A tyrosine stands out on one helix of phosphomevalonate kinase, offering a binder both an aromatic surface and a hydroxyl group for hydrogen bonding. This enzyme is our target, and the binder is a miniprotein of 63 residues. All structures and effects described here come from computation, with no experiment behind them.

Target sequence: MGSIRHFVVIISGKRKSGKDYISSKLLACLGPNKCAILPLSGPLKKQYAKDHNLDFDRLLDATEYKEHYRQDMIQWGEEKRNQDPGYFCRLATEGEGSEKDIWIISDARRLSDVVYFRDKYKEDVITIRVEADLSVRQQRGFVFTEGIDDAESECGLDSGCNWDIVIYNNNNQEKLEDSISKILKRIPSTS

Starting binder sequence: SDEEFKEAMERIMDYYQKNGDPEQFARYVREVLKDLSPELKEILKTHLRRLFASNDEFFFFFF

Predicted complex (target, then binder):
């Protein structure tokens, strides 16, 4: 049985940078038959609930319920990554959607996340950092939250990574569309 | 179809880009989805859950 090769688009950025908007534009243009978004945080929340015998649906439903466990989930995820840097990357690439030709890793948080995909997929990886000025992020509703925005899961890619493309998403739609087009040109046209 | 998926996703995310309130965004998403075929609705919901998986303000509204 032959392996299907994958092309990996790694997207990283702070909260309210617009990385999710950019991820969505790429998916819309590439289409759901060829492309899937594979977030690293989904397996984290699901696995955390299993490991702590918690109601997974309650973590998804109630703001009070998820806020009670948010800091524990961040710390638990950091501990898992310290023990096995590829743990969540592996879970995401083995789950639903991983059969698609193009993977958007929508929320890389550590250098080890980036290294995982670069080591495994070599030239078939493009790395993208989405930046936005703090004032712009604040206009989008960003409020610094201790225990979240100062955690490794949020700060771990502030330095030390050479990005293939850096996008500045500061409310200039024309520049943003140009940046998205630049990314799309780097993605192989495959059937 | 891929064209229907693209159109719906772009409507939803263009609304999102305008800094909509999370509850207003969720209501808008539900309105966009309500007239779509069950198959297209499920594909969109699946991708929206994945897209917002790391955004706790919006993640819980796509069930």
């Amino acid at each position: 049985m032959g392996s299907i090769r994958h092309f990996v688009v790694i997207i990283s950025g702070k909260r309210k940078s617009g990385k999710d908007y950019i991820s969505s534009k790429l998916l819309a243009c590439l289409g759901p038959n060829k492309c899937a978004i594979l977030p690293l945080s989904g397996p984290l929340k699901k696995q955390y609930a299993k490991d702590h015998n918690l109601d997974f649906d309650r973590l998804l439903d109630a703001t009070e319920y998820k806020e009670h466990y948010r800091q524990d989930m961040i710390q638990w995820g950091e501990e898992k990554r310290n023990q096995d840097p590829g743990y969540f990357c592996r879970l995401a690439t083995e789950g639903e959607g991983s059969e698609k030709d193009i993977w958007i890793i929508s929320d890389a948080r550590r250098l080890s996340d980036v290294v995982y995909f670069r080591d495994k997929y070599k030239e078939d990886v493009i790395t993208i950092r989405v930046e936005a000025d703090l004032s712009v992020r604040q206009q989008r509703g960003f409020v610094f939250t201790e225990g979240i925005d100062d955690a490794e899961s949020e700060c771990g890619l502030d330095s030390g990574c050479n990005w293939d493309i850096v996008i500045y998403n500061n409310n200039n739609q024309e520049k943003l569309e140009d940046s998205i087009s630049k990314i799309l040109k780097r993605i192989p046209s495959t059937s | 179809s891929d064209e229907e998926f693209k159109e719906a996703m772009e409507r939803i995310m263009d609304y999102y880009q305008k800094n909509g309130d999370p509850e207003q965004f969720a209501r808008y998403v539900r309105e966009v989805l309500k007239d779509l075929s069950p198959e297209l609705k499920e594909i969109l919901k699946t991708h929206l859950r994945r897209l917002f998986a790391s955004n706790d303000e919006f993640f819980f509204f796509f069930f």

That tyrosine is target Y21. The binder's first helix lies against it and runs along target D20, S24, K25, L27 and A28. The third helix reaches target P32, I37 and P39, and a tail rich in acidic residues and phenylalanines extends toward target K16, K45 and L60. Each candidate makes two replacements in the working design, the best binder so far, and is compared with it.

We begin with F5M + F63W, and the predicted hold on the target is much looser. Binder F5, in the first helix, packs against target L27 and P32, while F63, at the tail's tip, rests on target L60. The candidate has no reliable placement, so its new contacts cannot be read. Flexible methionine may be a poor substitute for a flat ring, but the bulkier tryptophan could also contribute.

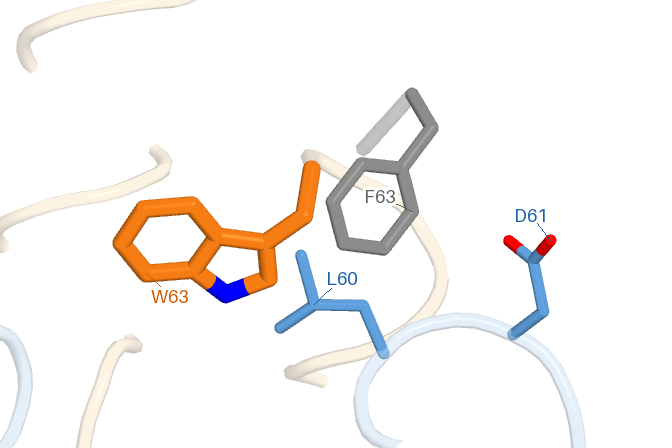
F63W near target L60 and D61, overlaid on the earlier design's pose, with the old side chain gray, the new one orange and target residues blue. In every panel, a dashed line is a polar contact in that particular model; the text follows the consensus of the predictions, so the two can differ.

F5D + M9D is likely to be very detrimental to binding. Both positions face the target from the first helix, F5 at target L27 and P32, and M9 at target S24. Again no dependable pose emerges. Burying a carboxylate without a compensating partner is costly, and aspartate also favors helices poorly, so either replacement could do harm.

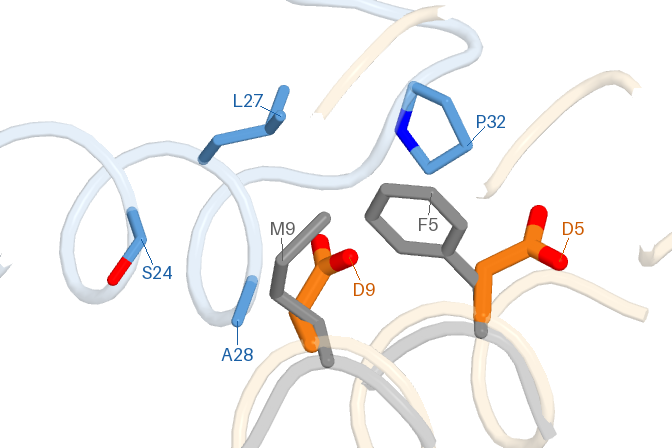
F5D + M9D overlaid on the earlier design's pose, with target S24, L27, A28 and P32.

Next, M13L + R50E weakens predicted affinity. Leucine keeps the packing of M13 against target Y21 and S24 and adds target K25. In the third helix, R50 lies across target I37 and P39 and forms a salt bridge with target E96, whereas glutamate only grazes P39. The binder shifts, and its L51 loses target S23 and S24. Charge reversal beside an acidic residue is the likelier cause, though it is not tested alone.

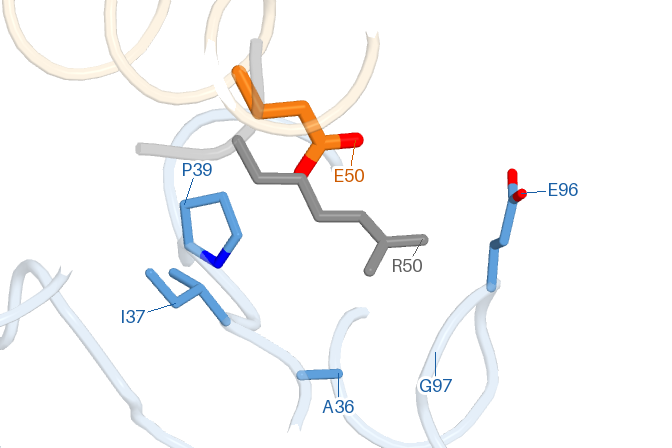
R50E with target A36, I37, P39, E96 and G97.

With I43F + R50W, binding is expected to decrease sharply. Binder I43, also in the third helix, packs against target P32. Both new side chains are large aromatics, and the model cannot settle on a pose. Tryptophan cannot reproduce arginine's salt bridge to target E96, and phenylalanine may crowd the proline.

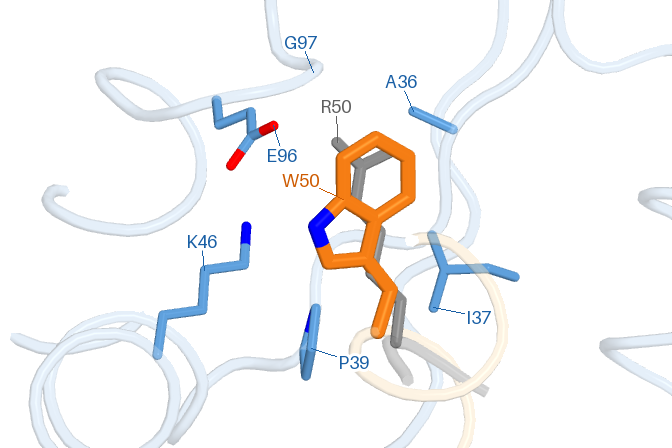
R50W with target A36, I37, P39, K46, E96 and G97.

Taking the working design as the baseline, N19Q + F52R lowers predicted affinity. Loop position 19 has no consistent target contact with either side chain. In the third helix, F52 brushes target D20, and arginine brushes target K45 instead. The pose moves: binder H47 gains a hydrogen bond to target S24, but binder Y16 loses target D20 and binder D2 loses target N33. Residues at the margin can apparently affect how the whole binder sits.

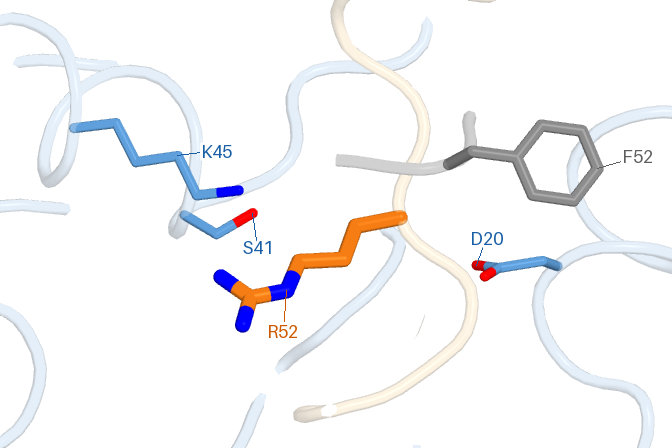
F52R with target D20, S41 and K45.

For H47S + S54D, the computed verdict is stabilizing for binding. In the third helix, H47 packs against target L27, which the smaller serine hardly reaches. At the start of the tail, S54 makes a backbone hydrogen bond to target S41. Aspartate gives this up but forms a salt bridge with target R109, despite lying near the like charges of target D107 and E154. Binder F5 also gains target A28, and binder D56 pairs with target K66. The new charge pairs plausibly explain the gain, although the serine may share the credit. This candidate becomes the working design.

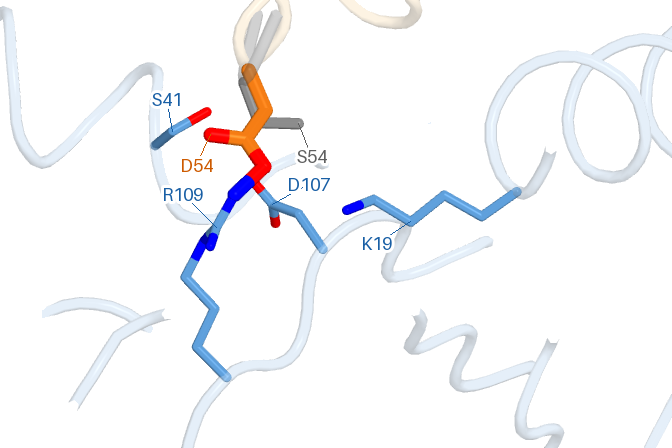
S54D with target K19, S41, D107 and R109.

The replacements F5L + F60Q leave the predicted hold much looser. Binder F5 now covers target L27, A28 and P32, and F60 in the tail lies against target L60 and K66. Both rings are removed, and no trustworthy pose remains. Methionine, aspartate and leucine at position 5 have each accompanied a large loss, which suggests that the ring matters, although each came with a second replacement.

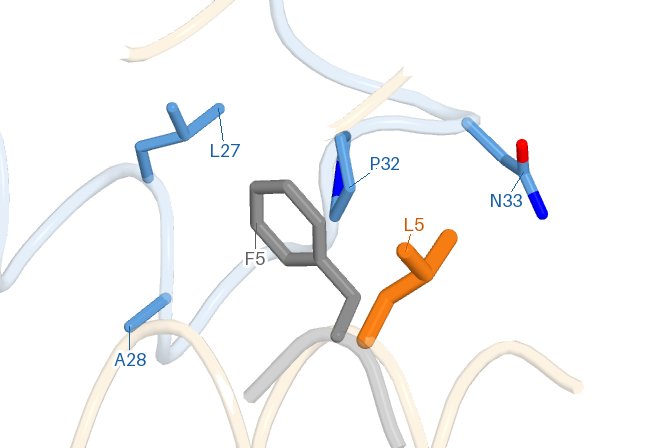
F5L with target L27, A28, P32 and N33.

R50P + D54E is likely to be strongly detrimental to binding. Besides its packing and salt bridge, binder R50 hydrogen-bonds to the backbone of target E96. Proline can supply neither polar interaction and tends to break helices, whereas glutamate keeps the charge that D54 presents to target R109. Proline is therefore the stronger suspect, but the candidate's placement is too uncertain to check.

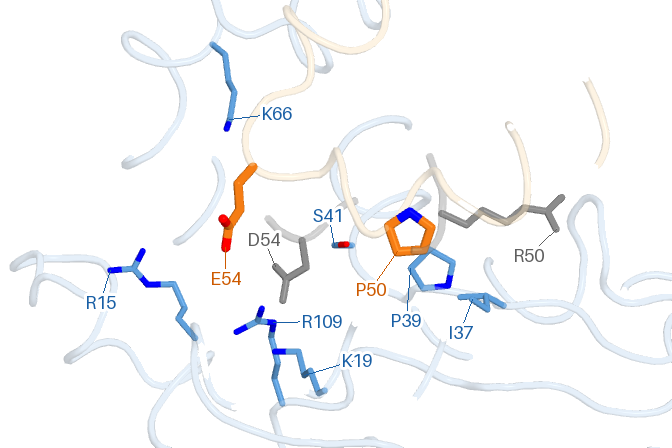
R50P + D54E overlaid on the earlier design's pose, with target R15, K19, I37, P39, S41, K66 and R109.

A53S + F59I leaves predicted affinity about as it is. Just past the third helix, serine preserves alanine's packing on target P39 and its backbone hydrogen bond to target K45, and adds hydrogen bonds to target S41 and the backbone of G42. In the tail, isoleucine loses the hold of F59 on target K45 and L60. The effects may cancel, or both may be small. The working design stays unchanged.

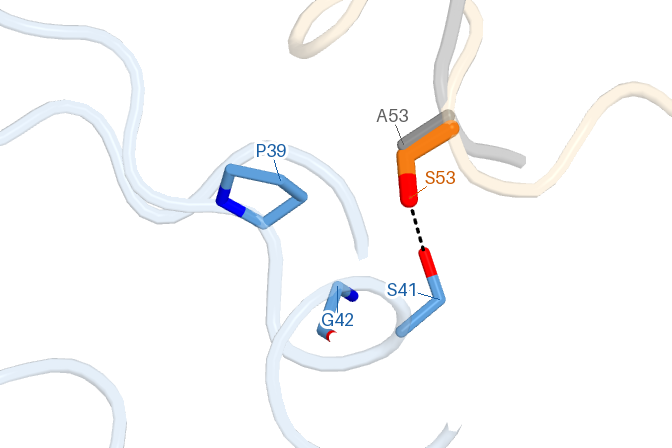
A53S with target P39, S41 and G42.

Given F59V + F62N, binding is expected to stay roughly level. Binder F59 packs against target K45 and L60, and F62 against target D61. Their smaller successors merely skim L60 and D61, and binder D56 loses its salt bridge to target R70. That so much can go with little effect suggests these tail contacts contribute little. Neither replacement is kept.

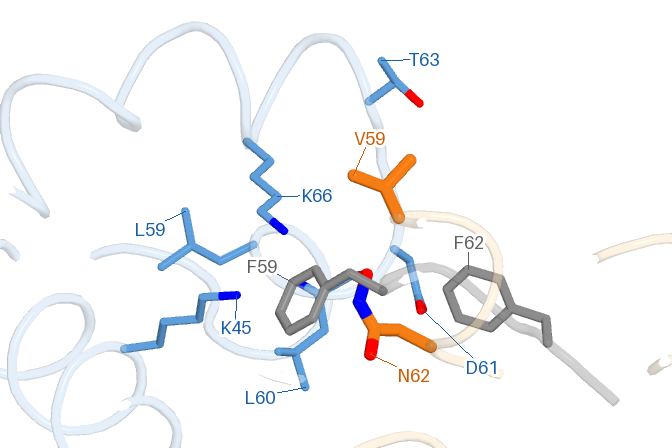
F59V + F62N with target K45, L59, L60, D61, T63 and K66.

Against the same baseline, M13F + Y16N greatly lowers predicted affinity. Phenylalanine at 13 still packs against target Y21 and S24. One helical turn along, Y16 both packs against target D20 and hydrogen-bonds to it, while the shorter asparagine makes no lasting contact. Binder D14 also loses its hydrogen bond to target Y21, and binder L51 loses target D20. The missing tyrosine is the more obvious explanation, though added bulk at 13 could disturb its neighbors.

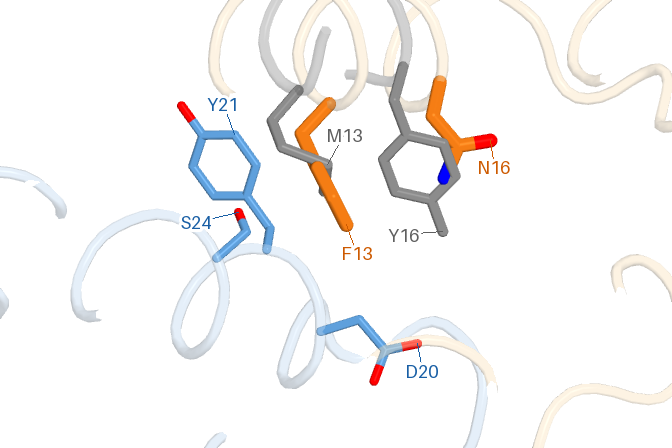
M13F + Y16N with target D20, Y21 and S24.

The computed verdict on E57D + F60Y is neutral for binding. Aspartate at 57, although shorter, keeps the salt bridge to target K16. Tyrosine at 60 trades packing against target L60 and K66 for glancing contact with target L60 and D61. The tail again seems tolerant, and the working design stands.

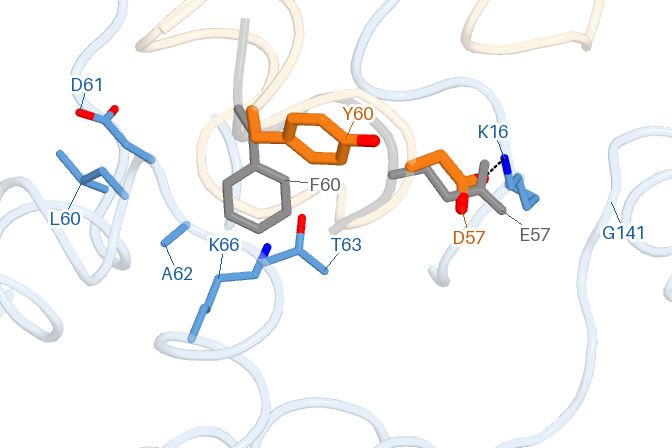
E57D + F60Y with target K16, L60, D61, A62, T63, K66 and G141.

With E10N + F63Q, the predicted hold is tighter. In the first helix, E10 forms a salt bridge with target K25. Asparagine hydrogen-bonds to that lysine instead, and binder D14 takes over the salt bridge. At the tail's tip, F63 has no steady contact in the working design, while glutamine packs against target L60. Either the rearrangement around the lysine or the new tail contact could account for the gain. Both replacements are carried forward.

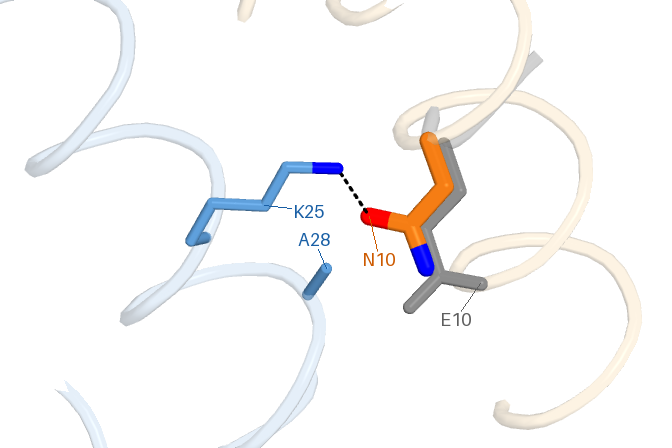
E10N with target K25 and A28.

K6A + G20D is likely to be neutral for binding. Alanine packs against target A28 just as binder K6 does, so the lysine's length and charge seem dispensable. In the binder's loop, G20 has no regular target contact, and aspartate only just reaches target R140 and G141. Binder F59 loses target L60 with no apparent penalty. The candidate is not adopted.

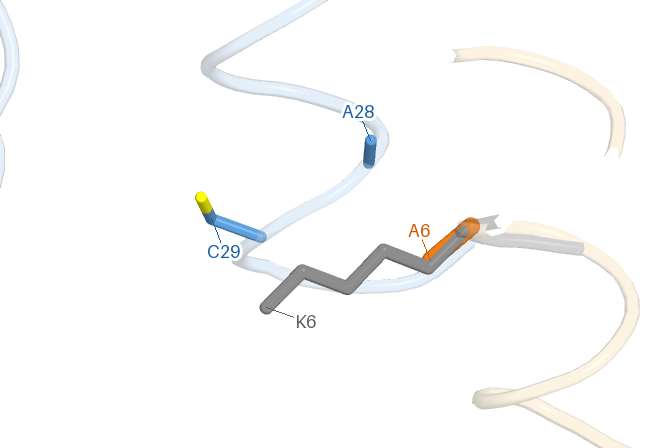
K6A with target A28 and C29.

D54E + F60W leaves modelled affinity essentially unchanged. Glutamate keeps the salt bridge to target R109 and adds another to target K19, while remaining near the like charge of target D107. The ring at 60 moves from target D61 to A62, and binder E57 loses its pairing with target K16. We keep the working design, but glutamate's tolerance here strengthens the case against proline in R50P + D54E.

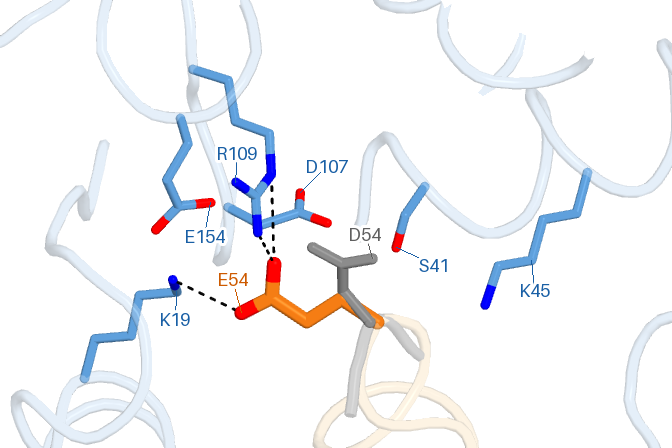
D54E with target K19, S41, K45, D107, R109 and E154.

Once N10H + Y16D is introduced, binding is expected to fall steeply. Histidine packs against target K25 without asparagine's hydrogen bond. Aspartate at 16 loses the tyrosine's contacts with target D20 and may be repelled by it. Binder D2 also loses target N33, and binder L51 loses target S23 and S24. Both candidates that remove Y16 fare much worse, which points to that residue without isolating it.

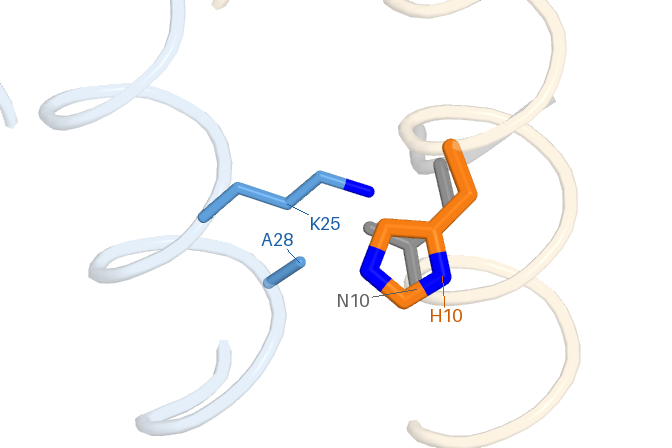
N10H with target K25 and A28.

The best design overall thus carries E10N + H47S + S54D + F63Q. It is predicted to bind far better than the starting design, and its interface is modelled with confidence.

Final binder sequence: SDEEFKEAMNRIMDYYQKNGDPEQFARYVREVLKDLSPELKEILKTSLRRLFADNDEFFFFFQ

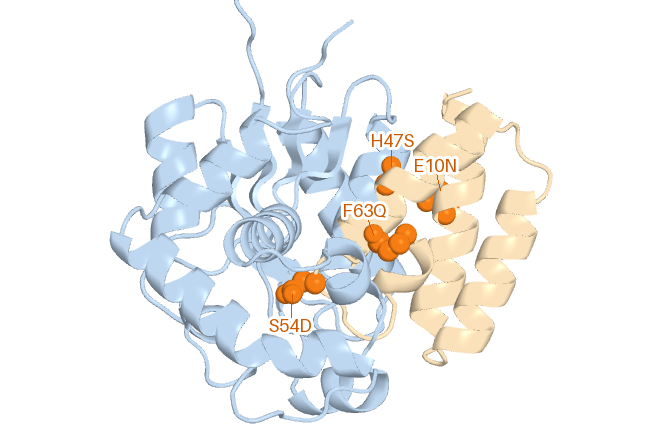
The whole final complex, with the target pale blue, the binder pale orange and side chains that differ from the start shown as orange spheres.

What does this target want from a binder? Since all replacements came in pairs, the answer for any single position is an inference. The predictions favor a first helix with phenylalanine at 5 against target L27, A28 and P32, and tyrosine at 16 against target D20. Between them, binder M9 and M13 provide nonpolar packing, N10 hydrogen-bonds to target K25, and D14 engages target Y21 and K25. From the third helix, they favor arginine at 50, whose long chain covers target I37 and P39 while its charge meets target E96, with binder I43 and L51 packing nearby and a small serine sufficient at 47.

In the tail, the predictions favor an acidic side chain at 54 for target R109 and accept either acid at 57, while positions 59 to 63 tolerate varied side chains. They argue against removing the rings at 5 and 16, putting acids on the first helix's nonpolar face, and exchanging R50 for an acidic, aromatic or helix-breaking residue.